Sequence changes in a minibinder against a DUF2188 domain-containing protein

The target was a DUF2188 domain-containing protein, represented by this sequence: MAAKQTVYHVTPSGERAADAGVKWQVEGREGRRLLHEPHRTQKDAIDSARDRAKEHTPAQVVVHARDGHIRTAYAYGDASAGSPDNRGRKAGGGGLF

The starting design was a 63-residue minibinder: QHLTYAEFLRKYAGRSYRDSYRGYRRELQRAIARGDSEEQIEQILDAMDAMTRQYLEAARRAA

Predicted complex (target, then binder):
Amino acid sequence: MAAKQTVYHVTPSGERAADAGVKWQVEGREGRRLLHEPHRTQKDAIDSARDRAKEHTPAQVVVHARDGHIRTAYAYGDASAGSPDNRGRKAGGGGLF
Amino acid sequence: QHLTYAEFLRKYAGRSYRDSYRGYRRELQRAIARGDSEEQIEQILDAMDAMTRQYLEAARRAA
Repeated sequence: MAAKQTVYHVTPSGERAADAGVKWQVEGREGRRLLHEPHRTQKDAIDSARDRAKEHTPAQVVVHARDGHIRTAYAYGDASAGSPDNRGRKAGGGGLF
Repeated sequence: QHLTYAEFLRKYAGRSYRDSYRGYRRELQRAIARGDSEEQIEQILDAMDAMTRQYLEAARRAA
């Protein structure tokens, strides 16, 4: 029986929150509880999501770009996620030439 | 109009994932508002996770 992994998403906020300076958020679940955690910056949201993921292994953090692609992902414990870096540095993986 | 290969993937593949993710988020919010069971809500969350995993796998192969 495959174990379910906790997945945290770092996503842009809705227009109203963004206008108020709260431009990012952590969405996800912890057990049966839904999580919505607003943050002013992407860095703050990423930092918080990574801290939560470390406490709830196996877990993944998926960082969304503003244009909707997955910018990067982190894996903690036995979770199978991509490297936390550099998806955008190869011609096939990102917004480079 | 010219796009690099990387720009093409980001523009089209990323947009498809965002639209799908947003669709599941709307479904989730509607299910919560209806008072759907925890099992029904969990099914939506499981589908979101599965779609995300498939996208990450595809992006990894394209890199």

All structures and changes in binding described here were predicted computationally, and none was measured by experiment.

The first trial made the change R10K in helix 1 of the binder, where the arginine formed a salt bridge with target D67. Computed binding stayed about the same, and the starting design remained the reference, meaning the best design so far and the basis for the next trial. The binder shifted its pose, and K10 made no consistent contact with the target. The salt bridge from this position therefore seemed to contribute little.

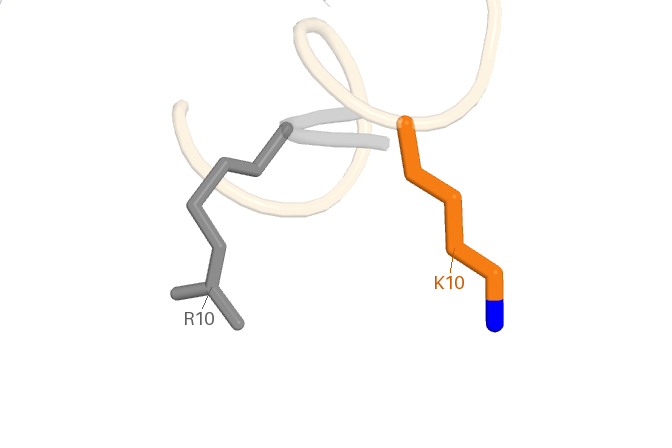
R10K, with the old binder superimposed on the new pose and no target residue near enough to draw; close-ups show the old side chain in gray, the new one in orange and target residues in blue. In every panel, a dashed line is a polar contact in that particular model; only those that persist from model to model count as bonds in the text.

Trial 2 introduced G14E at a helix 1 glycine that had no lasting contact with the target. Computed binding went up, and the variant became the reference. In a shifted pose, E14 lay against target H69 and I70 and hydrogen-bonded to the I70 backbone. Binder R53 also gained a hydrogen bond to the backbone of target Q5, while binder E42 moved its salt bridge from target K4 to R32. A polar side chain long enough to reach the target loop probably helped, although the wider rearrangement may also have contributed.

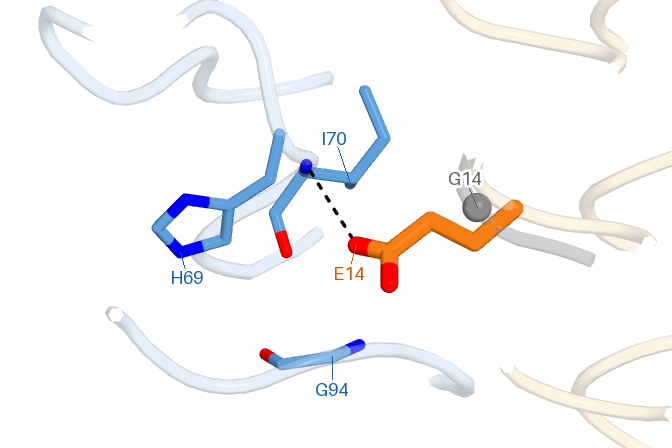
G14E beside target H69, I70 and G94, with the old binder superimposed on the new pose.

In trial 3, E14F replaced the glutamate that touched target H69 and I70 with an aromatic residue. The change was predicted to destabilize the complex, so E14 was retained. The variant could not be placed reliably on the target. Phenylalanine has no side-chain group to make the hydrogen bond to the target backbone, which may explain why it was a poor substitute.

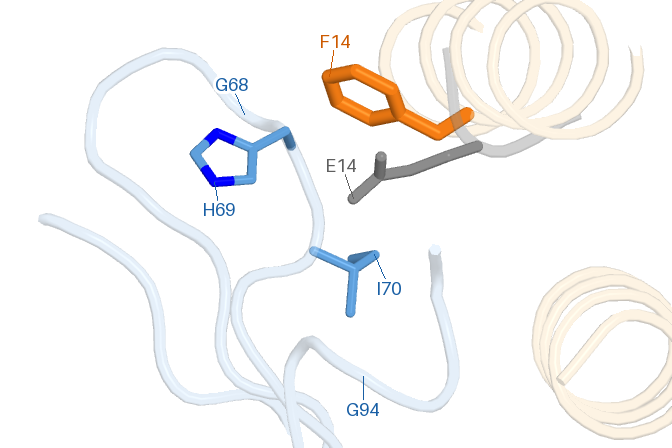
E14F with target G68, H69, I70 and G94.

Trial 4 tested R18Y, one turn further along helix 1, where the arginine rested against target G68. Computed binding fell, and the change was dropped. The resulting pose was too uncertain for contacts to be assigned. A flexible, positively charged side chain plausibly suited this loop, which carries the acidic target residue D67, better than a rigid ring did.

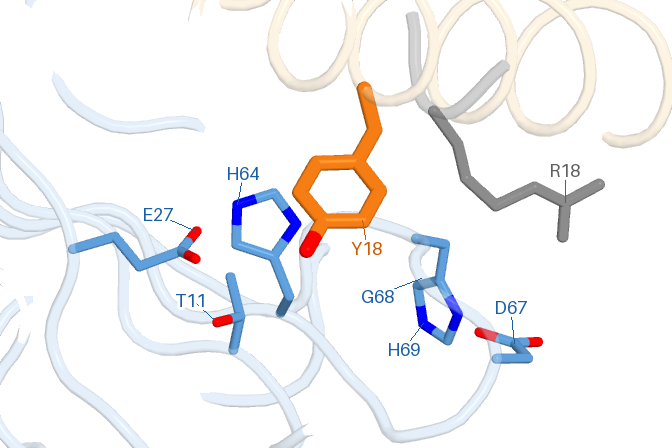
R18Y with target T11, E27, H64, D67, G68 and H69.

Trial 5 made the change L45Y in helix 2, at a leucine that lay against target R29 and L34. Relative to the reference, computed binding went down. Y45 kept both contacts and also reached target G28, so the contacts alone did not explain the decline. The larger ring may have fitted this site less comfortably than leucine.

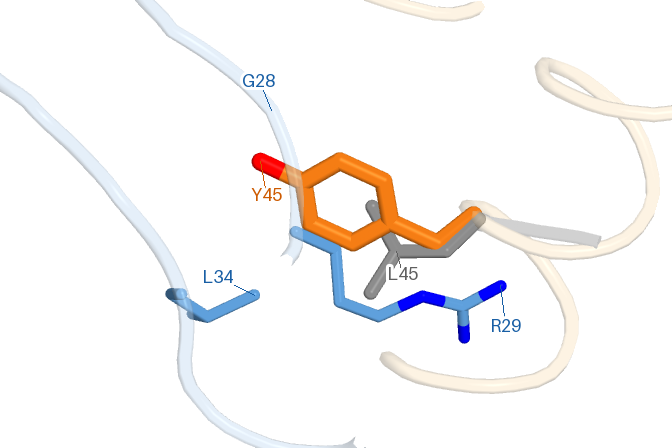
L45Y next to target G28, R29 and L34.

In trial 6, I32P replaced a helix 1 isoleucine that touched target L34. The prediction was a less stable complex, and the isoleucine stayed. No dependable pose emerged for the variant. Proline lacks the backbone amide hydrogen used in helical hydrogen bonding, so it may have distorted the helix as well as disturbing a hydrophobic contact.

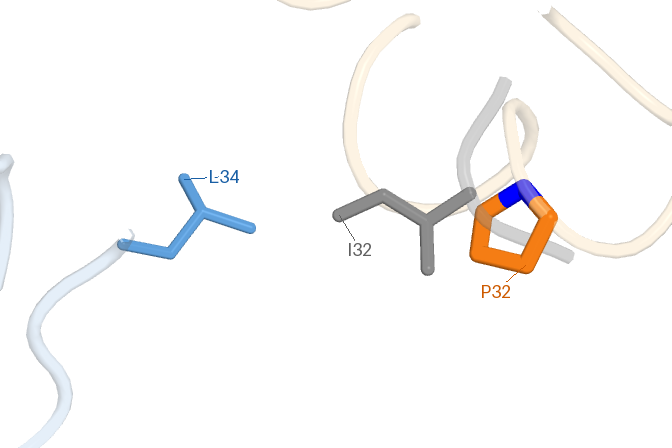
I32P near target L34, with the variant superimposed on the earlier design's pose.

Trial 7 introduced D46Y at a helix 2 aspartate that formed salt bridges with target K4 and R29. Computed binding dropped sharply. The binder's position became uncertain, leaving the contacts of Y46 unknown. The likely cause was the loss of a negative charge between basic target residues, perhaps compounded by the bulk of the tyrosine.

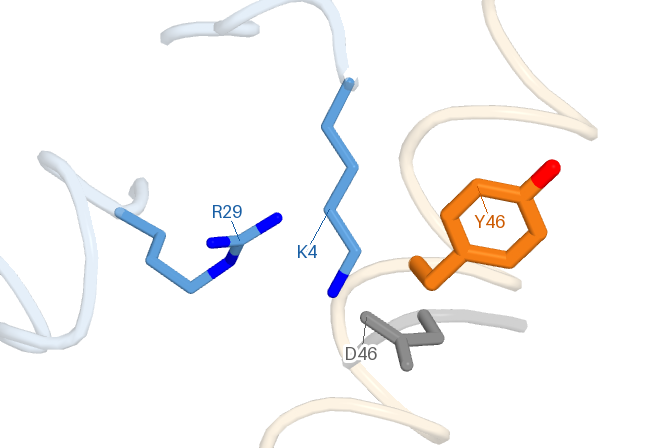
D46Y with target K4 and R29.

Trial 8 returned to the binder leucine beside target R29 and L34 with L45F. This change was predicted to destabilize the complex severely, and the G14E design remained the reference. The variant had no reliable pose. Taken with L45Y, the result suggested that the site preferred a branched aliphatic side chain to an aromatic ring, and that the tyrosine hydroxyl had not been the main difficulty.

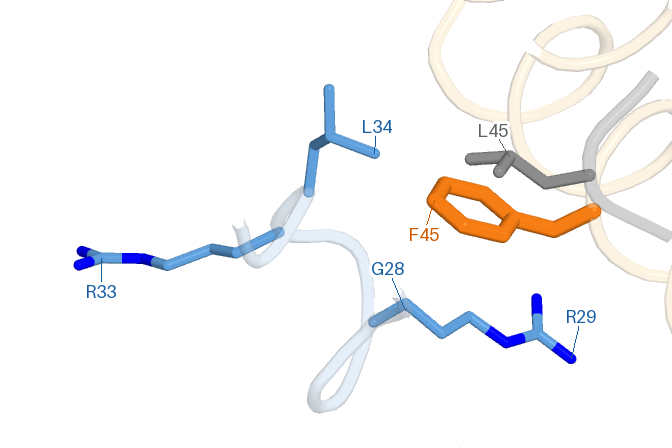
L45F with target G28, R29, R33 and L34.

Trial 9 combined K11L/Y21F/R25P in helix 1. Binder K11 had no persistent target contact, Y21 touched target H9 and H64 and hydrogen-bonded to target E27, and binder R25 formed a salt bridge with the same glutamate. Together the changes lowered computed binding, and none was kept. The new interface could not be modelled with confidence. Removing the polar partners of target E27 and placing a proline within the helix were both plausible causes, but their effects could not be separated from each other or from K11L.

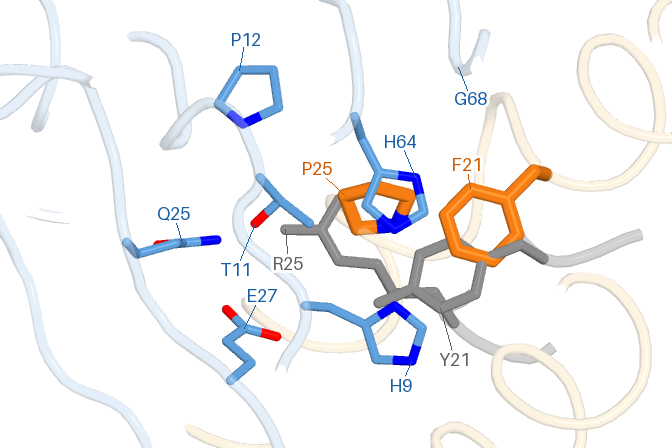
Y21F and R25P with target H9, T11, P12, Q25, E27, H64 and G68.

In trial 10, R53L replaced a helix 2 arginine that lay against target K4 and hydrogen-bonded to the backbone of target Q5. Computed binding rose substantially, making G14E/R53L the reference. L53 settled against target Q5, V7 and Q60, and binder D49 gained a contact with target V7. Leucine probably matched the valine and the nonpolar parts of the glutamines better, and it also removed a positive charge from the vicinity of target K4.

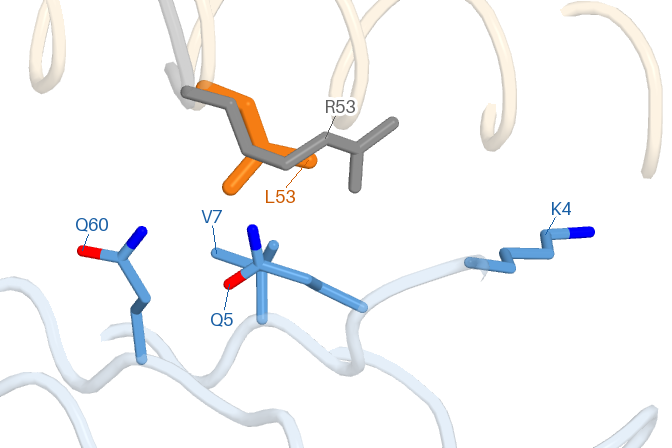
R53L with target K4, Q5, V7 and Q60.

Trial 11 tested D49R, reversing the charge of a helix 2 residue that touched target V7 and formed a salt bridge with target R29. A large fall in computed binding followed, and the change was discarded. R49 contacted target K4 and V7 and hydrogen-bonded to the Q5 backbone, but the salt bridge was gone and its positive charge sat close to that of K4. Binder E14 also lost its hydrogen bond to target I70. Unfavorable electrostatics probably outweighed the new contacts.

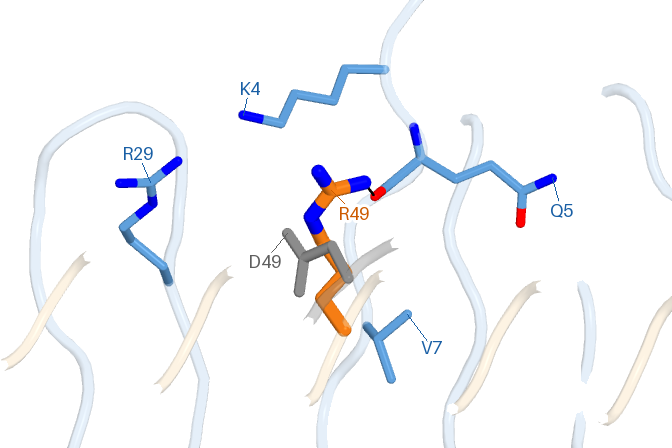
D49R with target K4, Q5, V7 and R29.

Trial 12 combined E14R/D49N/L56I. In the reference, binder E14 touched target H69 and hydrogen-bonded to the I70 backbone, binder D49 contacted target V7 and paired with R29, and binder L56 lay against target Q60, V62 and F97. The combination was predicted to stabilize the complex and became the reference.

R14 now rested on target F97 and hydrogen-bonded to its backbone. N49 stayed against target V7 but exchanged the salt bridge for a hydrogen bond to target H9, while I56 contacted target V62, I70 and F97. Elsewhere, binder R18 gained a salt bridge with target D67, and binder Y21 lost its hydrogen bond to target E27. The new interactions apparently more than offset the losses, although no single change could be credited.

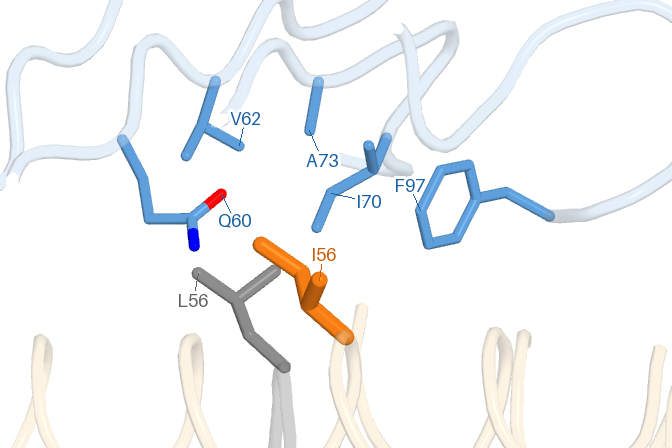
L56I with target Q60, V62, I70, A73 and F97.

In trial 13, N49V replaced the asparagine that touched target V7 and hydrogen-bonded to target H9. Computed binding went down steeply. V49 preserved the V7 contact but could not form the hydrogen bond, and binder R18 lost its salt bridge with target D67. Considered alongside D49R, this pointed to a preference for a short polar side chain at position 49. The poor helix-forming tendency of valine may have added to the cost.

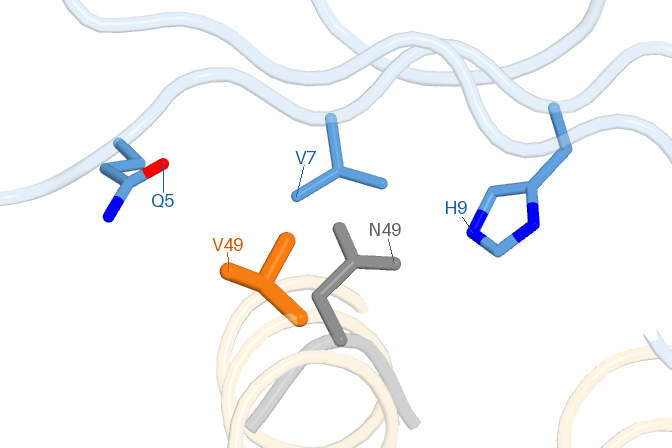
N49V with target Q5, V7 and H9.

Trial 14 introduced A59T near the end of helix 2, where the alanine sat against target L96 and F97. The complex was predicted to be much less stable, so alanine was kept. T59 made no sustained contact with the target, and binder L45 lost touch with target L34. A branched, partly polar side chain was probably hard to accommodate where a methyl group had met these hydrophobic residues.

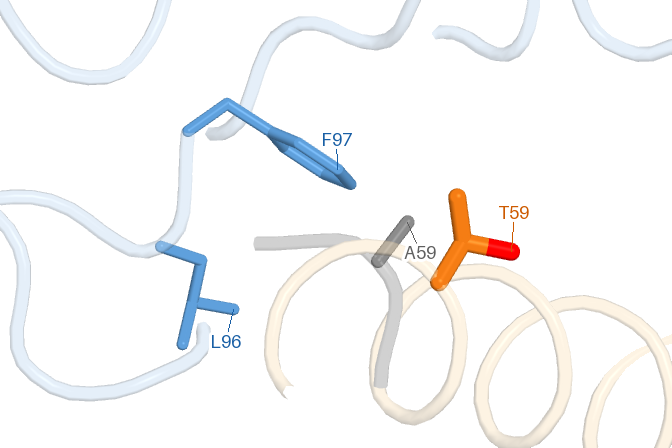
A59T beside target L96 and F97.

Trial 15 made the change L53R, restoring the starting residue at the position that contacted target Q5, V7 and Q60. The reversion greatly reduced computed binding. R53 only grazed target Q5, and the salt bridge between binder R18 and target D67 disappeared. This mirrored trial 10 in a different sequence background and supported the inference that nonpolar packing at position 53 was important.

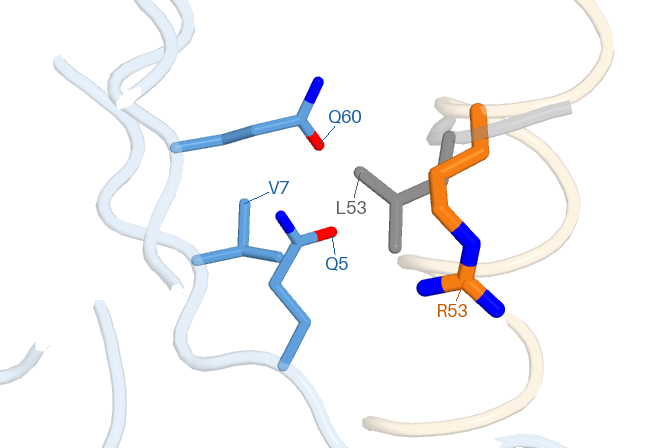
L53R with target Q5, V7 and Q60.

In trial 16, Y55W enlarged a helix 2 aromatic residue that lay against target I70 and F97. Computed binding fell far below that of the reference. W55 touched the same residues, so its own contacts did not account for the result. However, binder I56 lost contact with target F97 and binder L45 with target L34, suggesting that the larger ring disturbed how the helix was seated.

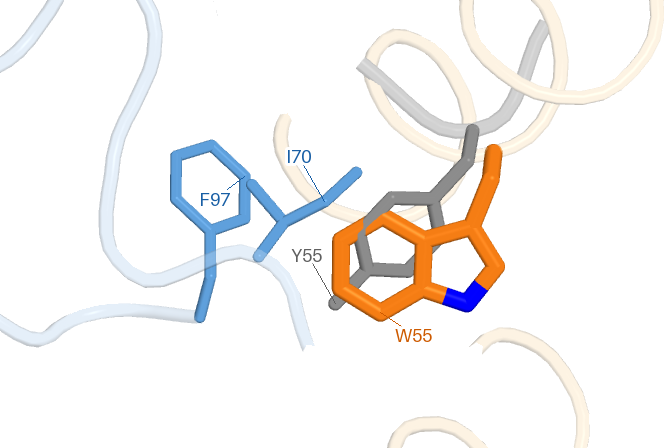
Y55W next to target I70 and F97.

The best design overall came from trial 12 and carried G14R/D49N/R53L/L56I relative to the start. Its computed binding was far above that of the starting design, and its interface was predicted with confidence. Its sequence was: QHLTYAEFLRKYARRSYRDSYRGYRRELQRAIARGDSEEQIEQILDAMNAMTLQYIEAARRAA

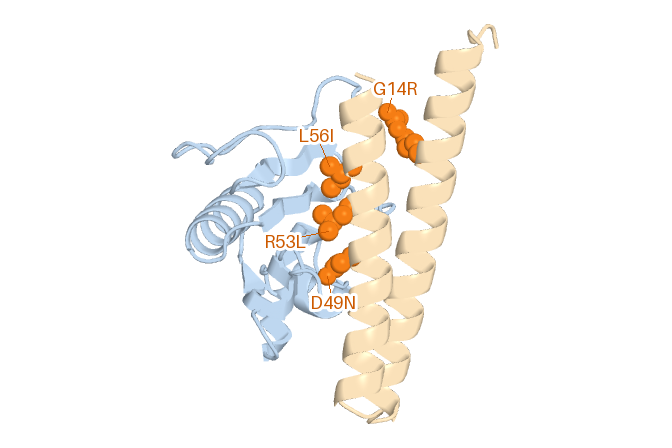
The whole final complex, with the target in pale blue, the binder in pale orange and the side chains that differ from the start as orange spheres.

Overall, the predictions favored a binder whose helix 2 laid closely fitting side chains across the target's strands and neighboring loops. The clearest case was leucine at binder position 53, against target Q5, V7 and Q60. Leucine was also preferred at 45, against target R29 and L34, as were tyrosine at 55, against target I70 and F97, and alanine at 59, against target L96 and F97. Among the polar positions, they favored an acidic residue at 46, facing target K4 and R29, and a short polar residue at 49, able to reach target H9 or R29.

On helix 1, the predictions favored a long polar side chain at 14 that could hydrogen-bond to the target backbone, and arginine at 18 beside target D67 and G68. Binder R14, N49 and I56 entered the best design together, so their separate shares of that gain remained unknown, while position 10 accepted lysine with little effect. The predictions argued against aromatic replacements at 14, 18, 45 and 46, larger side chains at 55 and 59, valine at 49, arginine at 49 or 53 near target K4, and probably proline within helix 1.